Antibody substitutions against a MurR/RpiR family regulator

The target is a MurR/RpiR family transcriptional regulator from Hyphomicrobiales, possibly one domain of it: MLIAKRELILPAKLETVARVMFAEPDYVAFENSASIARRCNVSTTTLSRLAPRLGFRSFKEMQNCFRNHILDRKAQRKPS

The starting antibody Fv, numbered sequentially along each chain, is: VH: EVKLLESGPGLVAPSESLSITCTISGFSITSYHVSWIRQPPGKGLEWLGVILYNGKTNFNSLFKSRLSITRDNSKSQVFLEMDSLQTDDTAMYYCAKIRGRQGFDYWGQGTSVTVSS VL: EIVMTQSPKFMSTSIGDRVNITCKATQNVLFFVTWYQQKPGQSPQALIFLAMFRYTGVPARFTGSGSGTDFTLTINNVKSEDLADYFCLQLFSDYATFGSGTKLEIK

This is the structural model for those sequences.
Amino acid sequence: MLIAKRELILPAKLETVARVMFAEPDYVAFENSASIARRCNVSTTTLSRLAPRLGFRSFKEMQNCFRNHILDRKAQRKPS
Amino acid sequence: EVKLLESGPGLVAPSESLSITCTISGFSITSYHVSWIRQPPGKGLEWLGVILYNGKTNFNSLFKSRLSITRDNSKSQVFLEMDSLQTDDTAMYYCAKIRGRQGFDYWGQGTSVTVSS
Amino acid sequence: EIVMTQSPKFMSTSIGDRVNITCKATQNVLFFVTWYQQKPGQSPQALIFLAMFRYTGVPARFTGSGSGTDFTLTINNVKSEDLADYFCLQLFSDYATFGSGTKLEIK
Repeated sequence: MLIAKRELILPAKLETVARVMFAEPDYVAFENSASIARRCNVSTTTLSRLAPRLGFRSFKEMQNCFRNHILDRKAQRKPS
Repeated sequence: EVKLLESGPGLVAPSESLSITCTISGFSITSYHVSWIRQPPGKGLEWLGVILYNGKTNFNSLFKSRLSITRDNSKSQVFLEMDSLQTDDTAMYYCAKIRGRQGFDYWGQGTSVTVSS
Repeated sequence: EIVMTQSPKFMSTSIGDRVNITCKATQNVLFFVTWYQQKPGQSPQALIFLAMFRYTGVPARFTGSGSGTDFTLTINNVKSEDLADYFCLQLFSDYATFGSGTKLEIK
């Protein structure tokens, strides 16, 4: 689990990608990486570089967090 | 697997210097950042600073003039030095591993430092 | 620079209640907020990262929300083991800032 040289500072391009992704978590959860990269106006390589900067081991791990979040948003069930 | 352990002097006289050692196993300090955090009794957490994987440092501006963070890569140790201690520097001192923008994922148990005559 | 202001400072609640703890940043920190729980006599433990994702092992009754400057930690169905101090942390900048903390007591 290696962190890049500039790990405490997120470059502006990756910051922009992250803003789009976190504004549209449903889209990130269910679309493939090519579609997500297109939505963010970046290459799939650029999209994949975001994951380690945010502390994920892969894009897939990051996407799974979004998927689980979407599933959990209906988990506001009352105690029985 | 991942362990951080702080070791410090316990008691320090006012105006003296503090030296704390963080001994690390389970990850490489040349691959991950290590941060220092303290907590005065009954109070909140204060971030002190960080040593990056490449040895560069950054400090909380409130403490920058009296802090130094260094390391010994061969011993897997990170050192906190703080000068001119006063009684309000009494706190539990922690070292912690950083997992990118996800925060501090592993913490030491802390070492208590009391500044008293 | 970036100050994280938590409220309430202190909260007393009953088992089964829903609790909201808020954190406000003086600047836009996007979603780079982490929430910590600190039980008496223990080191802090991570609960929520990137404003909304639970760390492995954190019960589903803990949820995080917000972006920009306003963030909330919600505890649904409070349990006795939730007696703790709670802290937010910003990780947007090249320095970290903890919130002032919230002490949660169980009646």

All structures and outcomes here are computed predictions, and none has been confirmed by experiment.

The first variant combines heavy G100Q and Q102M in CDR-H3, and the predicted result is a gain in binding over the starting design. Heavy G100 only grazes the target, whereas glutamine rests against target L54 and G55. Methionine gives up heavy Q102's hydrogen bonds to the target backbone but lies against target G55 and F56, and heavy R101 gains a backbone hydrogen bond with target L54. Fuller coverage of this patch may explain the gain, though neither substitution can be credited alone. Both are carried forward.

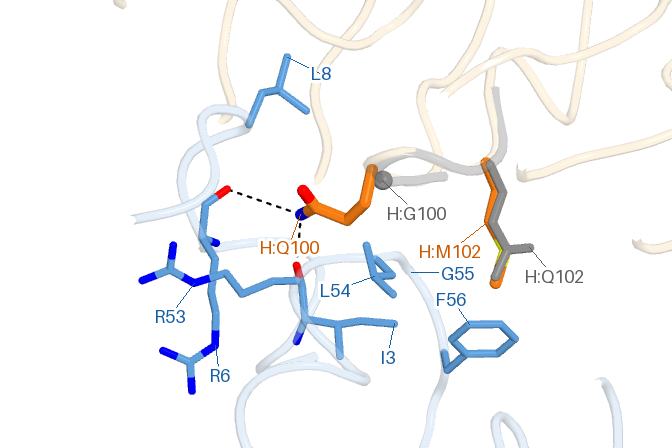
Heavy G100Q and Q102M near target L54, G55 and F56, with old side chains gray, new ones orange and target residues blue. In every panel, a dashed line is a polar contact in that particular model; a bond that most other predictions lack is treated as absent in the text.

The variant with heavy Y53P in CDR-H2 and heavy R99T in CDR-H3 is predicted to be severely impaired in binding. Proline meets target K5 and R6, but threonine loses the arginine's salt bridge to target E61 and its hydrogen bond to the target G55 backbone. The antibody also settles differently, and heavy R101 loses its hold on target L54. The missing polar anchors are a plausible cause, although the proline may contribute.

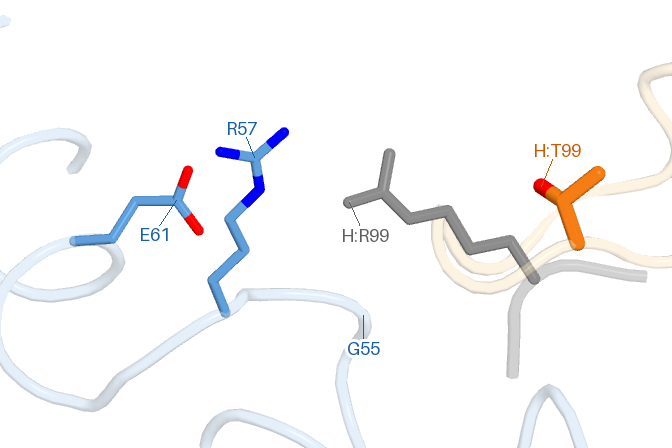
Heavy R99T with target G55, R57 and E61.

Following light L50A in CDR-L2, the target is expected to be bound far more weakly than by the best design so far. Leucine reaches target F22, L54 and F56, while alanine reaches only F22. The methyl group probably leaves this hydrophobic cluster underfilled.

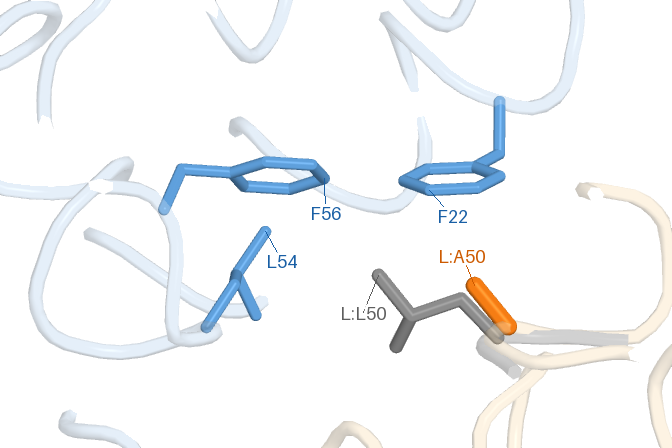
Light L50A with target F22, L54 and F56.

With light F49V in the framework and light L50I beside it, predicted affinity roughly matches the best design so far. Valine loses the phenylalanine's contact with target F56, isoleucine keeps all of the leucine's partners, and light F31 slips off target A18. The ring at light 49 seems dispensable in this combination, but the pair brings no advantage and is not kept.

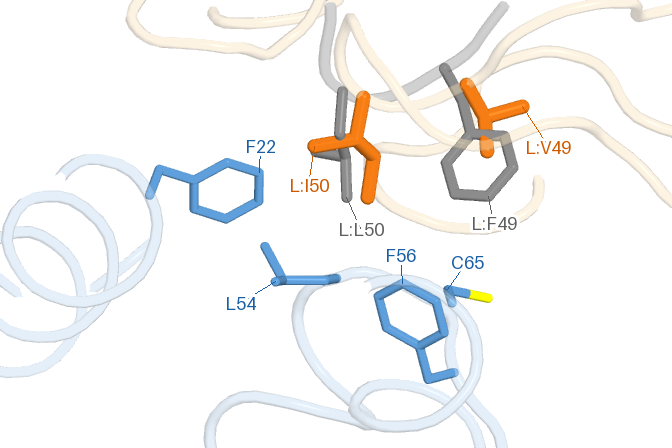
Light F49V and L50I with target F22, L54, F56 and C65.

The binder is next changed by light F31M in CDR-L1, and predicted binding is enhanced. Both residues lie against target A18 and F22, so the contacts alone do not explain the gain. A flexible methionine may fit this helix surface more comfortably than a rigid ring. The substitution joins the best design so far.

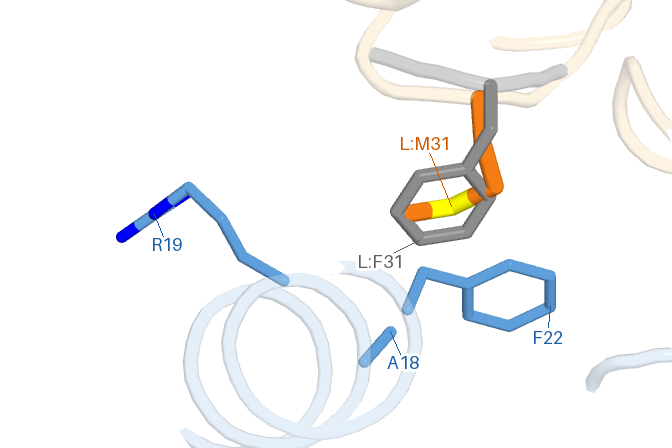
Light F31M with target A18, R19 and F22.

Light F53H in CDR-L2 sharply lowers predicted affinity. Phenylalanine sits among target F22, F56, C65, F66 and H69, a largely aromatic and nonpolar group. With histidine, no reliable binding arrangement emerges, so its contacts cannot be read. A smaller, more polar ring is presumably a poor match for these surroundings.

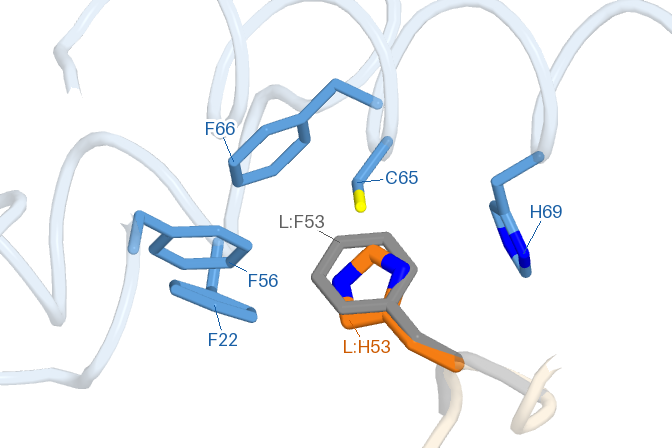
Light F53H laid onto the earlier design's pose, with target F22, F56, C65, F66 and H69.

For the light F53Y variant, the computed result is a large loss of binding relative to the best design so far. Tyrosine keeps most of the phenylalanine's partners but loses target F56, while light M31, L50 and M52 give up contacts with target A18, L54 and F22, respectively. The added hydroxyl appears hard to accommodate without disturbing the neighbors.

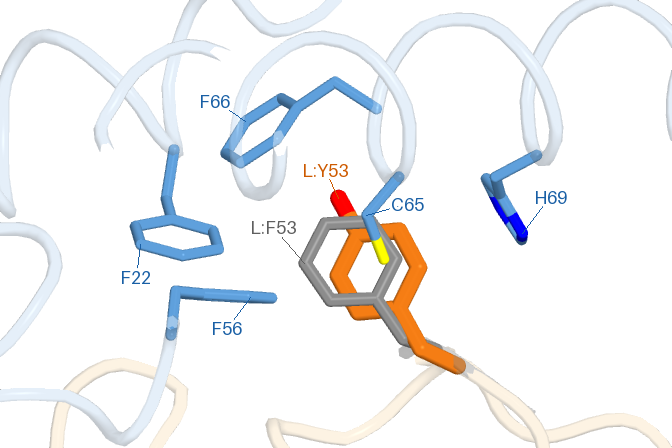
Light F53Y with target F22, F56, C65, F66 and H69.

In predicted binding, the heavy R101P variant is badly impaired. This CDR-H3 arginine touches target L8 and L54, hydrogen bonds to the backbone of the former, and pairs its own backbone with that of the latter. The proline variant has no dependable modelled position on the target. Proline lacks both a long side chain and a backbone NH, and it constrains the loop, any of which could matter.

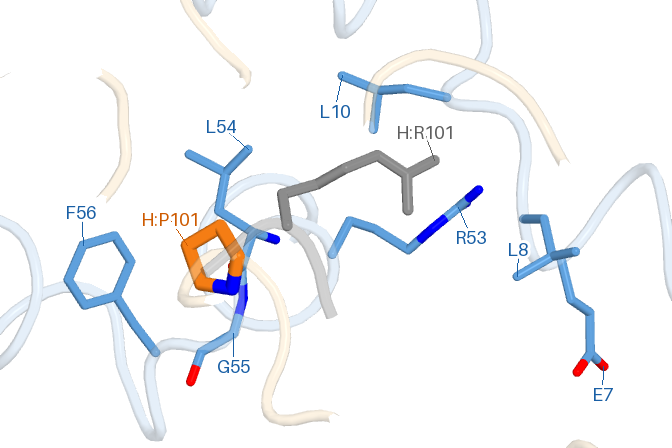
Heavy R101P laid onto the earlier design's pose, with target L8, L10, R53 and L54.

After light L50Y, the target is predicted to be bound less well than by the best design so far. Tyrosine retains target F22, L54 and F56 and adds a hydrogen bond to the target L54 backbone. However, heavy R101 loses its interactions with that same residue, and light F32 loses target L10. The bulky ring seems to make its new bond at the expense of existing ones.

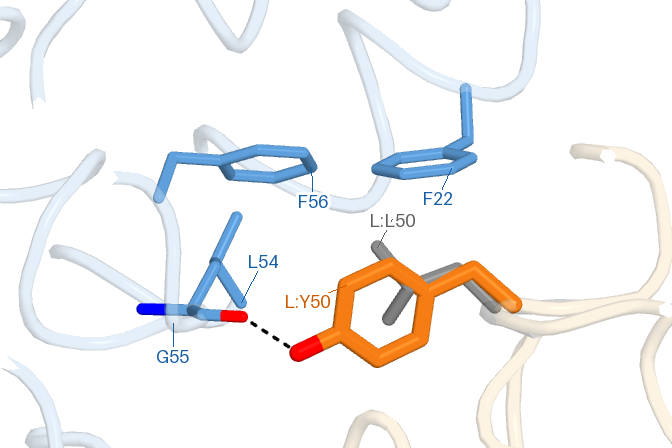
Light L50Y with target F22, L54, G55 and F56.

With light D94G in CDR-L3, modelled affinity is about level with the best design so far. Aspartate lies against target L8 and I9, and glycine makes no lasting contact. A charged side chain beside two nonpolar ones probably contributes little, which would make it cheap to remove. The substitution is not kept.

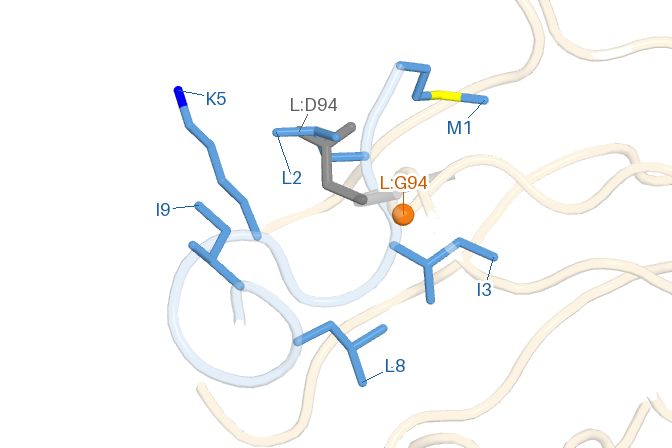
Light D94G with target K5, L8 and I9.

Changing the binder by heavy R101G brings a large predicted impairment. Glycine merely brushes target L54, the arginine's hydrogen bonds to target L8 and L54 are gone, and heavy Q100 also loses target L54. Since glycine still has a backbone NH, the side chain itself seems needed, both to reach the target and perhaps to steady the loop.

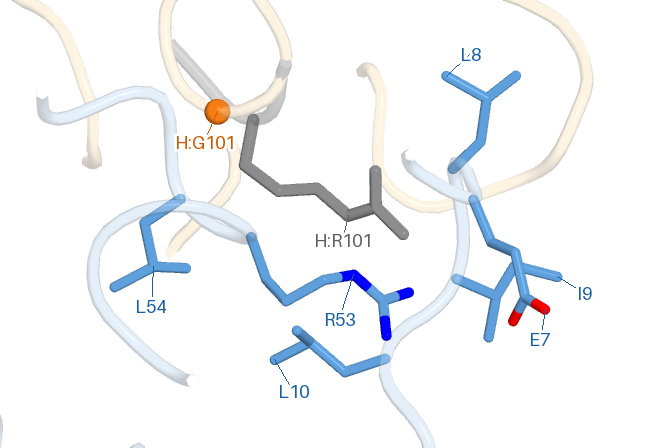
Heavy R101G with target L8, L10, R53 and L54.

Light L50I, now on its own, lowers predicted affinity. Isoleucine keeps target F22 and F56 but loses target L54, and light M31 loses target A18. Branching close to the backbone may suit this space less well than leucine's shape does. The earlier neutral variant also had light F49V and still carried light F31, so the effect may depend on those neighbors.

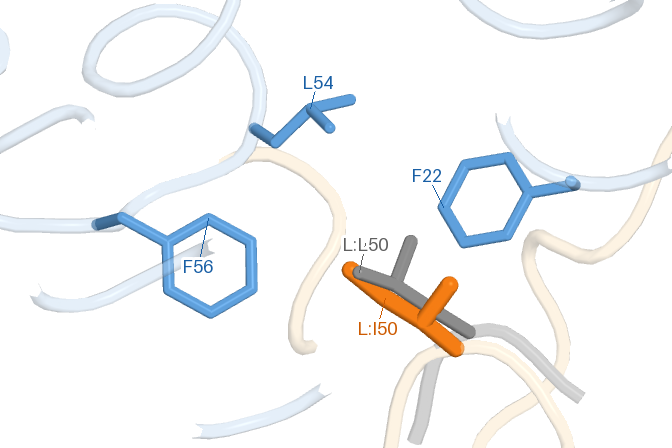
Light L50I with target F22, L54 and F56.

For light D94L, the predicted result is near parity in binding with the best design so far. Leucine touches target L8 but not I9, and heavy Q100 picks up target A4. Neither removing this side chain nor making it hydrophobic changes much, which suggests a tolerant position. The aspartate stays.

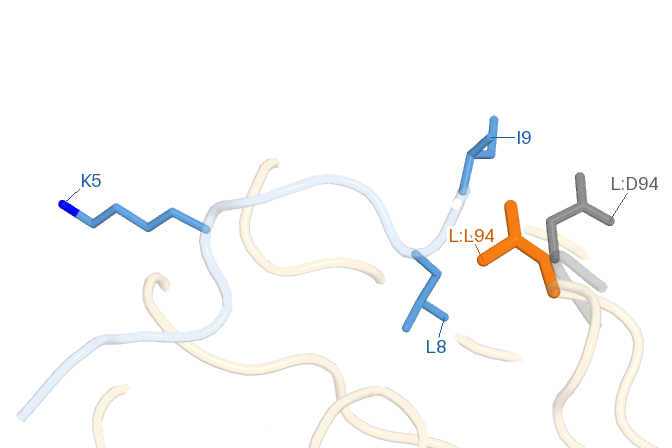
Light D94L with target K5, L8 and I9.

The variant pairing heavy N54Y in CDR-H2 with heavy M102N is greatly impaired in predicted binding. Tyrosine turns a glancing contact with target E7 into a hydrogen bond. Asparagine bonds to the target L54 backbone but abandons the methionine's contacts with target G55 and F56, and heavy R99 loses its salt bridge to target E61. The new polar contacts apparently cannot repay these losses, though the blame cannot be assigned to either substitution.

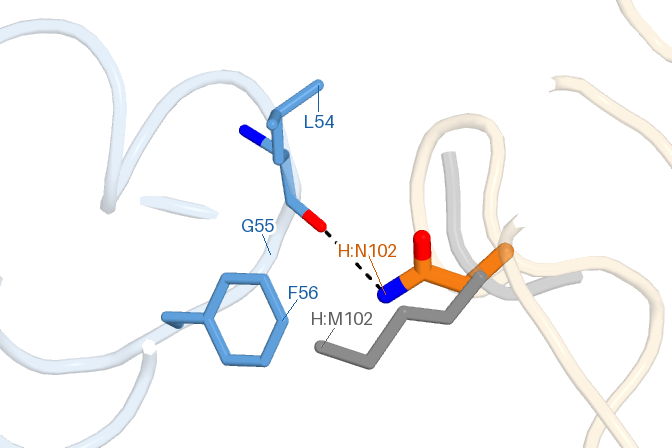
Heavy M102N with target L54, G55 and F56.

Following heavy R101W, the target is expected to be bound more weakly than by the best design so far. Tryptophan keeps the backbone pairing with target L54 and spreads over target L8, L10, R53 and L54, but loses the hydrogen bond to the target L8 backbone. That bond, or the positive charge, may be worth more than extra surface.

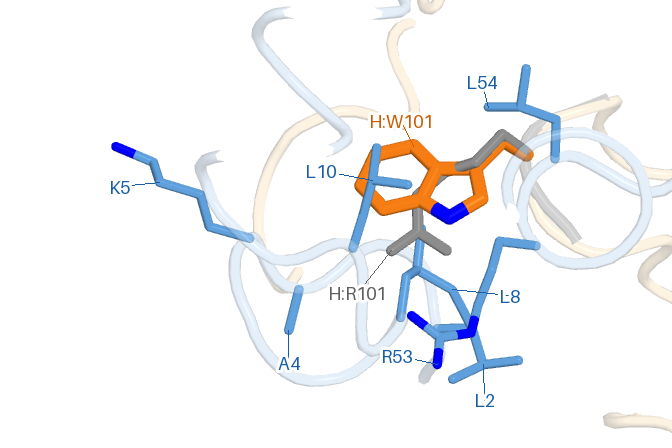
Heavy R101W with target L8, L10, R53 and L54.

With light F53I, predicted affinity falls far below the best design so far. Isoleucine holds target C65 and F66 but loses F22, F56 and H69, and the antibody moves on the target. Taken with histidine and tyrosine, this suggests that the site needs a ring that is both flat and nonpolar.

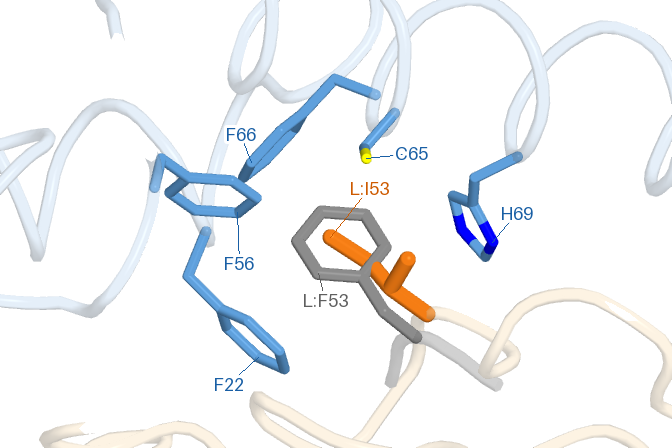
Light F53I with target F22, F56, C65, F66 and H69.

Light F32R in CDR-L1 leads to a severe impairment of predicted binding. Phenylalanine lies against target L10 and L54, whereas arginine finds no stable partner. Heavy R101 rearranges too, trading its backbone bond with target L54 for a hydrogen bond to the target R53 backbone. Two leucines offer a charged group little, which probably accounts for the loss.

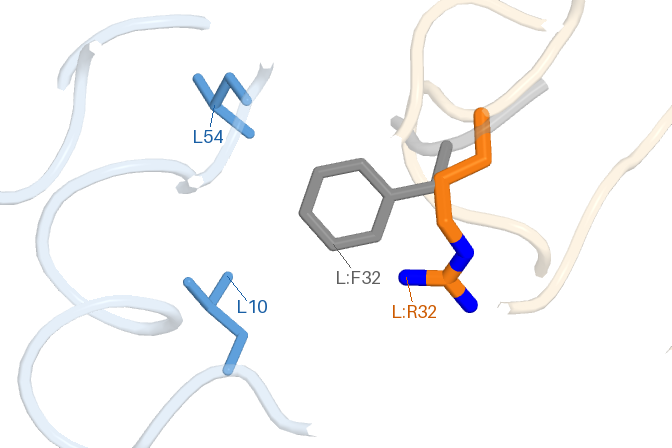
Light F32R with target L10 and L54.

Heavy R101K raises predicted affinity. Lysine keeps the hydrogen bond to the target L8 backbone, the backbone pairing with target L54 and the contact with that leucine, giving up only the arginine's nonpolar contact with target L8. No new contact explains the gain, but a slimmer charged tip may fit more easily. The substitution is kept.

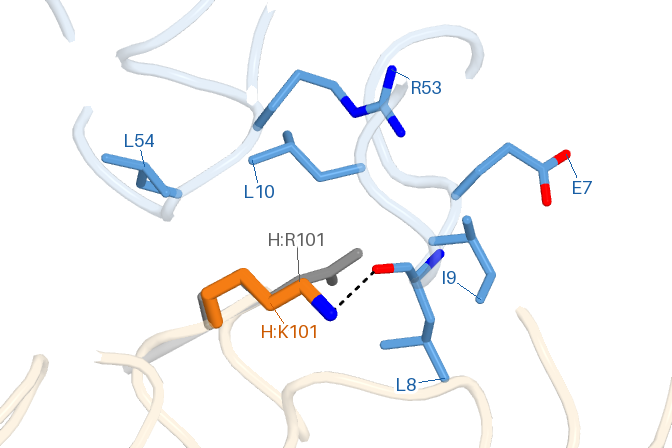
Heavy R101K with target L8, L10, R53 and L54.

The best design overall carries heavy G100Q, R101K and Q102M with light F31M. It is predicted to bind far better than the starting design, and its interface is modelled with confidence.

Its sequence is: VH: EVKLLESGPGLVAPSESLSITCTISGFSITSYHVSWIRQPPGKGLEWLGVILYNGKTNFNSLFKSRLSITRDNSKSQVFLEMDSLQTDDTAMYYCAKIRQKMGFDYWGQGTSVTVSS VL: EIVMTQSPKFMSTSIGDRVNITCKATQNVLMFVTWYQQKPGQSPQALIFLAMFRYTGVPARFTGSGSGTDFTLTINNVKSEDLADYFCLQLFSDYATFGSGTKLEIK

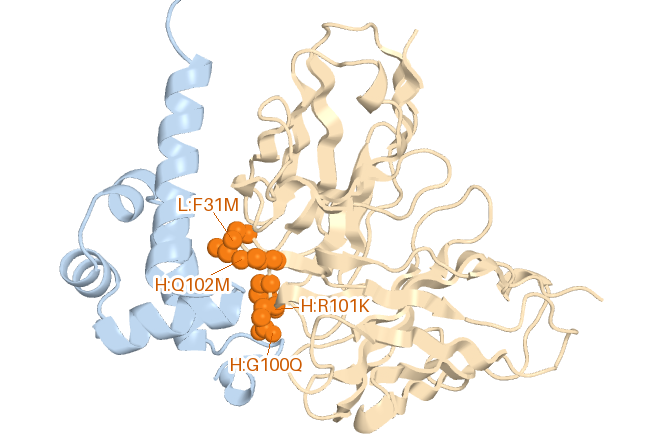
The final complex, with the target pale blue, the binder pale orange and the side chains that differ from the start as orange spheres.

The predictions favor well-fitted nonpolar side chains over the target's hydrophobic surface. Light 53 wants phenylalanine among target F22, F56, C65, F66 and H69, and light 50 does best with leucine against target F22, L54 and F56. Phenylalanine suits light 32 beside target L10 and L54, while methionine is preferred at light 31 against target A18 and F22.

In CDR-H3, they favor a long, positively charged hydrogen bond donor at heavy 101, with lysine ahead of arginine, reaching the target L8 backbone while the main chain pairs with target L54. Heavy R99, which pairs with target E61, and heavy Q100 and M102, around target G55, belong to the favored design, although they are only tested in combinations. Light 94 appears permissive.

The predictions argue against adding polarity or charge at light 53 or 32, against shrinking or enlarging light 50, and against glycine, proline or tryptophan at heavy 101. They also disfavor variants that gain a hydrogen bond while loosening CDR-H3's hold on target L54 and G55.